The binder covers a largely helical surface of phosphoribosyl-ATP pyrophosphatase from Alkalilimnicola ehrlichii, taking in the N-terminal helix, the loop after it and part of a later helix. It is a nanobody (VHH), and both chains are numbered sequentially, without an antibody numbering scheme. All structures and binding changes described here are computed predictions, not experimental observations.

Target sequence: MSEQRDILKALAEVLEERRQADPATSYVAKLHHKGLDAILKKVGEEATEAVVAAKGGDRSQVIYETADLWFHSLIMLSACDAGPDDVLAELERRFGLSGIDEKAARNGQ

Starting binder: QVQLQESGGGLVQAGGSLRLSCAASGSDIAISSMTWYRQAPGKQREWVATMDFIGRTKYASSVEGRFTLSRDNAKNTVYLQMNSLKPEDTAVYYCNLRDFRGEYWGQGTQVTVSS

Here is the predicted structure of the unmutated complex.
């Protein structure tokens, strides 16, 4: 579904824009203002909550906590001057068909 | 702490218009889903309209074409423009904000449409 993949990109773009918002009114700006260690702490906390949810076996809770983890991971990527497209490109490099496969197929011999 | 303050309600004659406002603090509406609900006396709360974080809108069939959502990110405020009001639109209107942490409700504003 292109709309679902599009929501991850749209979220990352809004999160990048909101870095410059007022820390008093924007959670994202507040985290960036506090610095990288604060962002990393949230990522670790949400990862732990996702693990606990998965151990508990509640499907909706797993989805809920994983969404929180992804949200904070996008903030972490932003703080490192990266985005979800960079992560998707790395996954494509590992598992996808690429111009390397096309080139290899042409040379086939 | 997230706080939502609705305003703009009141008494209006059928066919008239009102503009409701919902001012948020403690959460950034630019990365939130904003929804209006309404509840008439003795009835269940009903969904009216939603704006997602990128500005896409959806409306209940009973209000589509008459109500319009908009927002002002600088004022952290969402608006519901209500045109061609009917007595059936009489209700307490509630603002709802959903962000990454949770869901939050305002106290409501009364809209009364007289015939």
């Amino acid at each position: 579904m292109s709309e679902q993949r599009d929501i991850l990109k749209a979220l990352a773009e809004v999160l990048e824009e909101r870095r410059q918002a007022d820390p008093a009114t924007s959670y994202v700006a507040k985290l960036h203002h506090k610095g990288l260690d604060a962002i990393l702490k949230k990522v670790g906390e949400e990862a732990t909550e996702a693990v606990v949810a998965a151990k508990g076996g509640d499907r909706s809770q797993v989805i809920y906590e994983t969404a929180d983890l992804w949200f904070h991971s996008l903030i972490m990527l932003s703080a490192c001057d990266a985005g979800p497209d960079d992560v998707l490109a790395e996954l494509e490099r590992r598992f996808g068909l690429s111009g390397i496969d096309e080139k290899a197929a042409r040379n086939g011999q | 702490q997230v706080q939502l303050q609705e305003s703009g309600g009141g008494l209006v004659q059928a066919g008239g218009s009102l503009r409701l406002s919902c001012a948020a603090s403690g959460s950034d509406i630019a990365i939130s889903s904003m929804t209006w609900y309404r509840q008439a006396p003795g009835k269940q709360r009903e969904w009216v309209a939603t704006m997602d974080f990128i500005g896409r809108t959806k409306y209940a069939s009973s209000v589509e074409g008459r109500f319009t959502l908009s927002r002002d990110n600088a004022k952290n405020t969402v608006y519901l423009q209500m045109n061609s009001l009917k007595p059936e639109d009489t209700a307490v209107y509630y603002c709802n904000l959903r962000d990454f942490r949770g869901e939050y409700w305002g106290q409501g504003t009364q809209v009364t449409v007289s015939s």

At the start, the binder's CDR1 pairs D28 with target R18 in a salt bridge and hydrogen-bonds it to target S26, while A30 rests on target R18 and I31 on target V14 and L15. In CDR2, F53 lies across target I7, A10, L11 and V14. In CDR3, F100 meets target Y27, F71 and H72, and R101 makes a backbone hydrogen bond to target Y64.

A30->P in CDR1 is worth a look, because it is predicted to improve binding. Proline rests on target R18 as alanine did, but the nearby contacts shift. Binder G26 and S27 gain backbone-to-backbone hydrogen bonds with target T25, and binder S25 settles against the same residue, while I31 loses target L15 and F53 loses target V14. Proline restricts the backbone and may hold CDR1 in a shape that suits the target loop. This mutant becomes the best design so far.

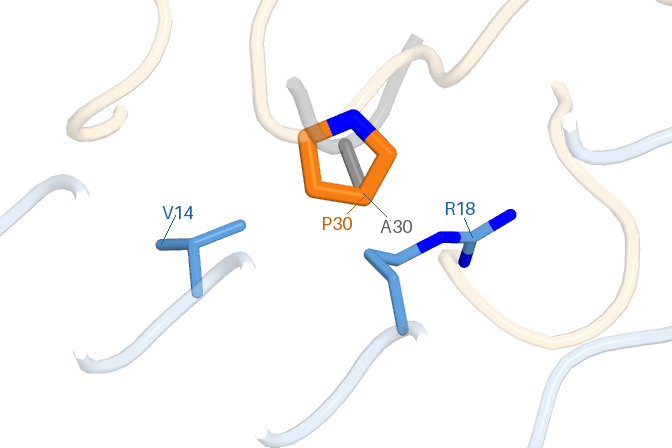
A30->P near target V14 and R18, with the old side chain in gray, the new one in orange and target residues in blue. Here and below, any dashes link polar atoms that lie close in one sampled model; the discussion ignores those that don't recur across predictions.

If F53->A/F100->L is introduced, predicted binding stays about the same. Alanine gives up the hold that F53 had on target I7, A10 and L11. Leucine at 100 keeps target F71 and trades Y27 and H72 for L11. Neither aromatic ring seems essential, although the two mutations could offset each other. The pair is not kept.

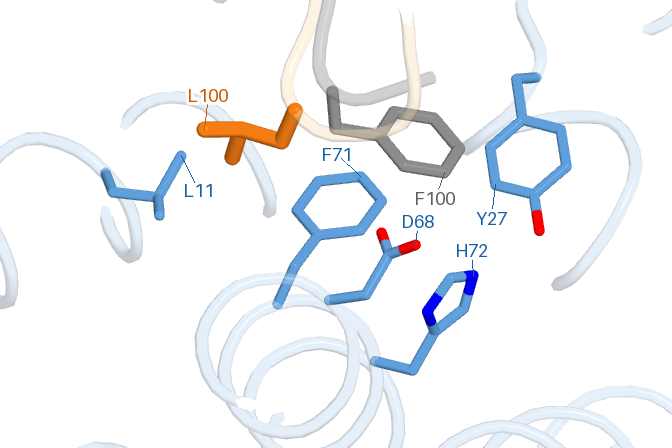
F100->L among target L11, Y27, D68, F71 and H72.

After S27->E/R56->F, modelled binding deteriorates sharply. Binder S27 had a backbone hydrogen bond with target T25, whereas R56 in CDR2 had no persistent contact. The mutant cannot be placed reliably on the target, so there are no new contacts to read, and neither mutation can be singled out. Both are dropped.

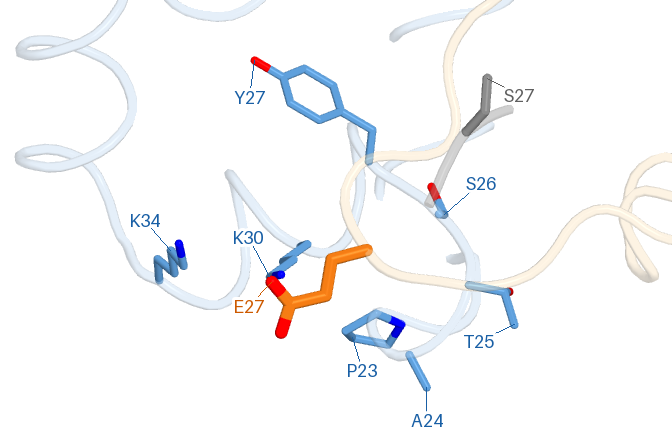
S27->E, laid onto the earlier design's pose, beside target T25, S26, Y27 and K30.

R101->D in CDR3 is expected to leave affinity roughly intact. The backbone hydrogen bond to target Y64 disappears, and the aspartate sits near the like charges of target E46 and D68. Both changes look unfavorable, and the contacts do not explain why they cost so little. The best design so far keeps R101.

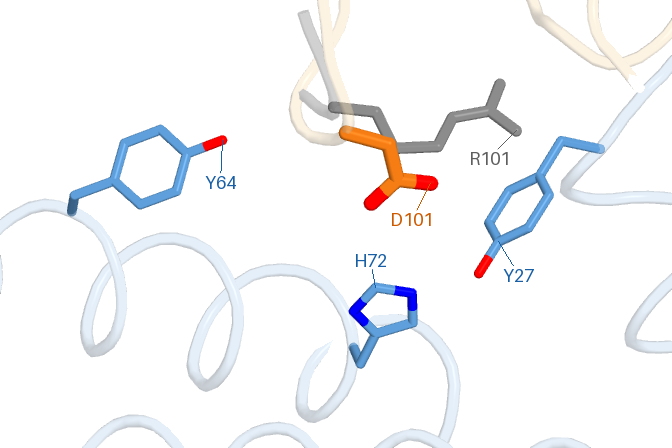
R101->D with target Y27, Y64 and H72.

D28->Y in CDR1 deserves a look, because it is predicted to impair binding severely. In the best design so far, the aspartate nestles among target R18, S26, Y27 and V28. It forms a salt bridge with R18 and hydrogen-bonds to S26 and to the backbone of Y27 and V28. A bulky, neutral tyrosine is unlikely to replace a small carboxylate in that network, and no dependable binding pose emerges. D28 stays.

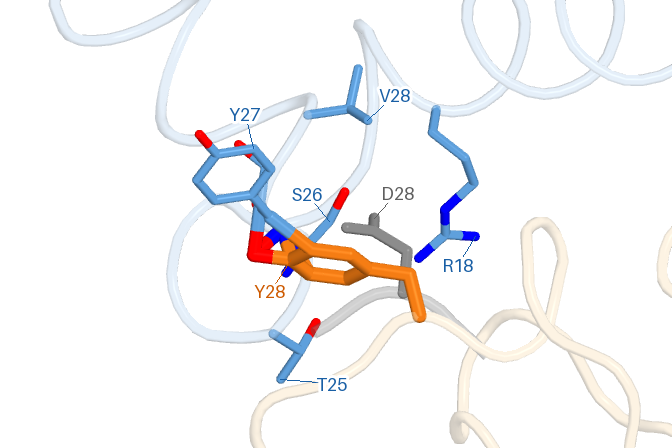
D28->Y with target R18, T25, S26, Y27 and V28.

If D28->Y/F100->L is introduced, predicted binding weakens greatly. The mutant removes both the D28 network and the ring facing target Y27, F71 and H72, and its position on the target is uncertain. Tyrosine at 28 alone has a similar effect, so it is the likely cause. The mutant is discarded.

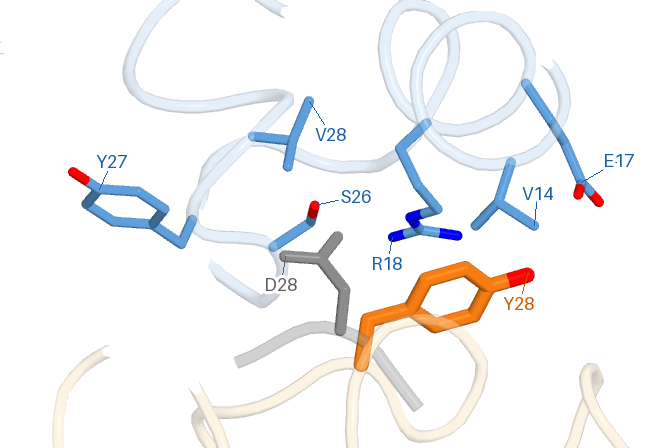
D28->Y with target V14, E17, R18, S26, Y27 and V28.

Computed binding after G26->D in CDR1 remains comparable. The backbone hydrogen bond with target T25 survives, and the new side chain adds a salt bridge to target K30. An exposed charge pair often gains little over contact with water, which may be the case here. G26 is retained.

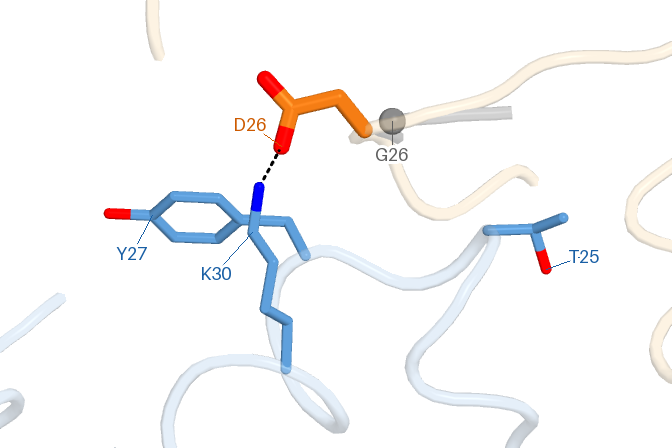
G26->D near target T25, Y27 and K30.

S27->T/D28->Y is expected to lower affinity by a wide margin. Before the mutations, binder S27 bonds to the backbone of target T25 and D28 ties target R18 to the loop. Afterwards the model finds no convincing arrangement. Loss of the aspartate is again a sufficient explanation, so this says little about threonine. Neither mutation is carried forward.

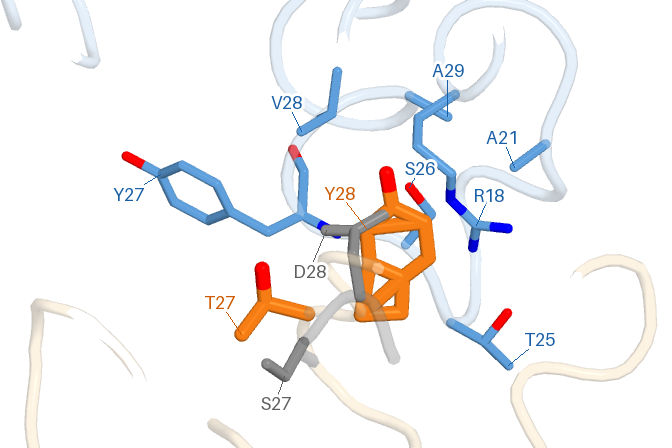
S27->T/D28->Y, laid onto the earlier design's pose, with target R18, T25, S26, Y27 and V28.

P30->L merits a look, because it is predicted to impair binding heavily. Proline lay against target R18, and with leucine the binder has no well-defined placement. Alanine also fits this position, so losing proline's rigidity is probably not the whole reason. The larger side chain may crowd R18 or disturb CDR1. P30 stays.

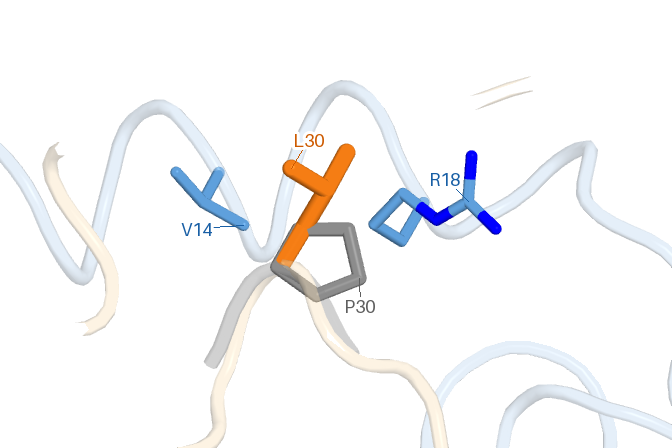
P30->L beside target V14 and R18.

If S27->T/F53->L is introduced, modelled binding hardly changes. Threonine preserves the hydrogen bond to target T25, as suits a contact made through the backbone. Leucine only grazes target I7, where phenylalanine covered I7, A10 and L11, which again suggests that this ring is dispensable. The best design so far is unchanged.

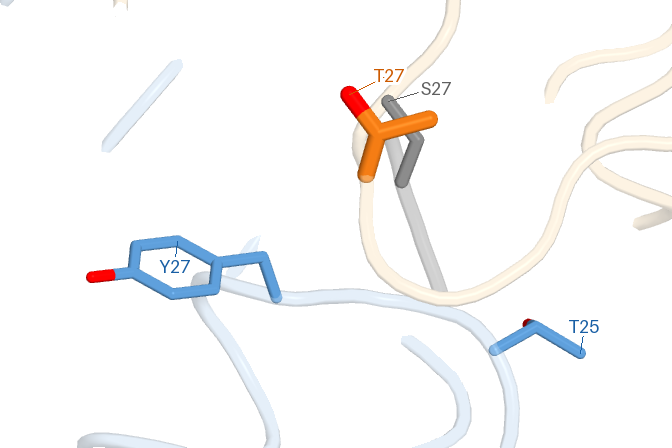
S27->T next to target T25 and Y27.

Predicted binding after F100->V remains comparable. Valine lets go of target Y27 and H72, keeps F71 and touches D68. Phenylalanine, leucine and valine all reach target F71, so a nonpolar contact there may matter more than an aromatic ring. The mutation is not adopted.

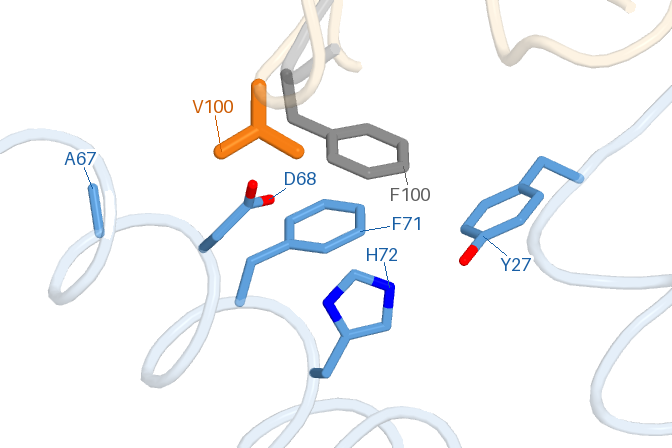
F100->V among target Y27, A67, D68, F71 and H72.

I54->V in CDR2 is expected to leave affinity about where it is. Isoleucine only brushes target A10, and valine makes equally faint contact with target R5. Neither appears to contribute much at this edge of the interface, and the valine is not kept.

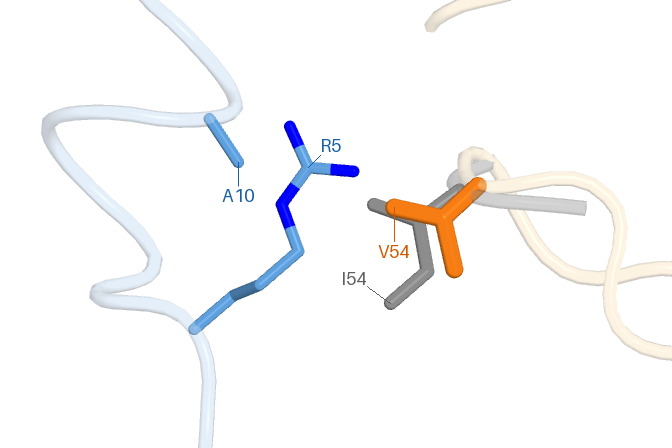
I54->V near target R5 and A10.

F100->S is worth examining, because it is predicted to impair binding. The contacts with target Y27, F71 and H72 give way to a complex that cannot be modelled with confidence. Since valine is tolerated, serine is probably too small and polar to cover target F71. F100 stays.

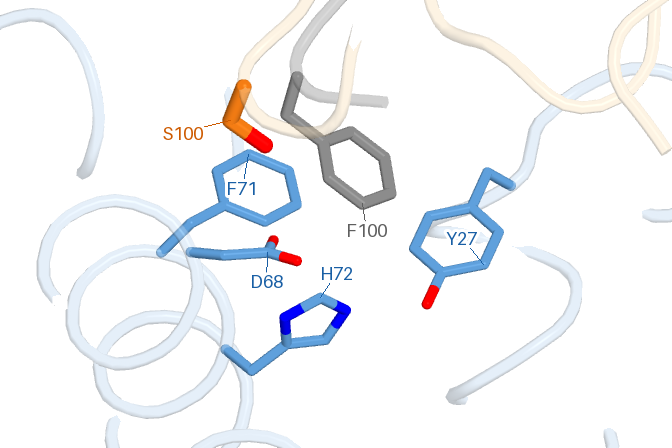
F100->S with target Y27, D68, F71 and H72.

If I54->R is introduced, binding is predicted to improve. A marginal contact with target A10 is replaced by a salt bridge to target D6, although binder D28 no longer leans on the side of target Y27. A long, positive side chain plausibly suits the acidic start of this helix better than isoleucine or valine. The mutant, carrying P30 and R54, becomes the best design so far.

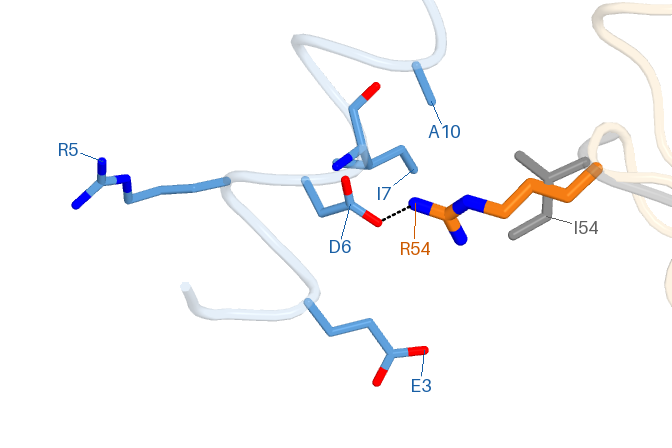
I54->R with target E3, R5, D6, I7 and A10.

After D28->S/P30->E, computed binding deteriorates steeply, and no trustworthy pose remains. Serine cannot make the aspartate's salt bridge to target R18, and glutamate puts a long, charged side chain where proline lay against that arginine. Moving the negative charge along CDR1 does not appear to substitute for D28, though either mutation could be responsible. Both are dropped.

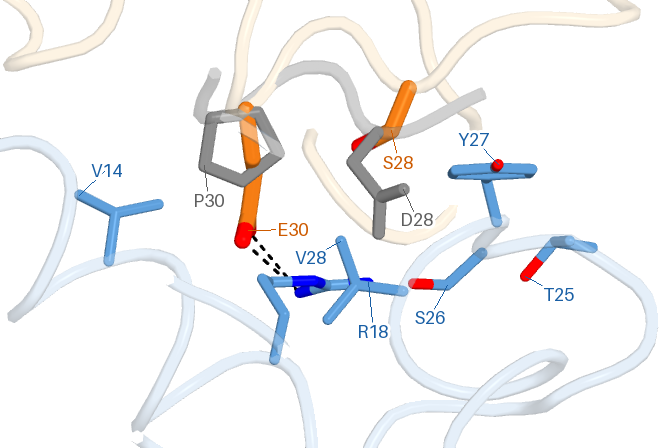
D28->S/P30->E with target V14, R18, T25, S26, Y27 and V28.

I31->L/R101->D is expected to raise affinity. Isoleucine at 31 in CDR1 touched target L11, V14 and F71. Leucine keeps V14 and F71 and exchanges L11 for L15, while binder P30 gains target V14. D101 retains the backbone hydrogen bond to target Y64 but lies near the like charge of target D68. R101->D alone made little difference in an earlier design, which hints at a better nonpolar fit for leucine, but I31->L is never tested alone. Both mutations are kept.

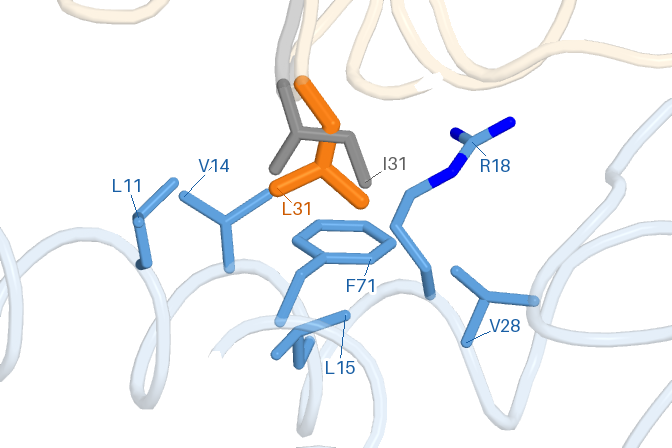
I31->L among target L11, V14, L15, R18, V28 and F71.

The best design overall is A30->P/I31->L/I54->R/R101->D. It is predicted to bind far better than the starting nanobody, with moderate confidence in the modelled interface. That model also shows a salt bridge from binder R56 to target E3, and hydrogen bonds to target R18 from framework N76 and the backbone of N73.

Final binder: QVQLQESGGGLVQAGGSLRLSCAASGSDIPLSSMTWYRQAPGKQREWVATMDFRGRTKYASSVEGRFTLSRDNAKNTVYLQMNSLKPEDTAVYYCNLRDFDGEYWGQGTQVTVSS

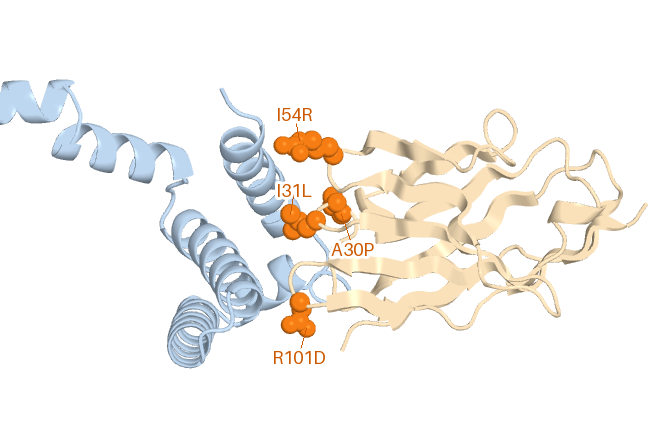
The whole final complex, with the target in pale blue, the binder in pale orange and the side chains that differ from the start as orange spheres.

For this target, the predictions favor an interface centered on CDR1. They call for aspartate at binder position 28 to engage target R18 and the S26 to V28 loop, and a compact residue at 30, preferably proline. Binder positions 26 and 27 meet target T25 through the backbone and accept some side-chain variation. Nonpolar residues are favored at 31, against target V14, L15 and F71, and at 100, where phenylalanine, leucine or valine can cover target F71. Arginine at 54 suits target D6, while binder positions 53 and 101 appear permissive. The predictions argue against replacing D28, placing a large side chain at 30, or putting a small polar residue at 100.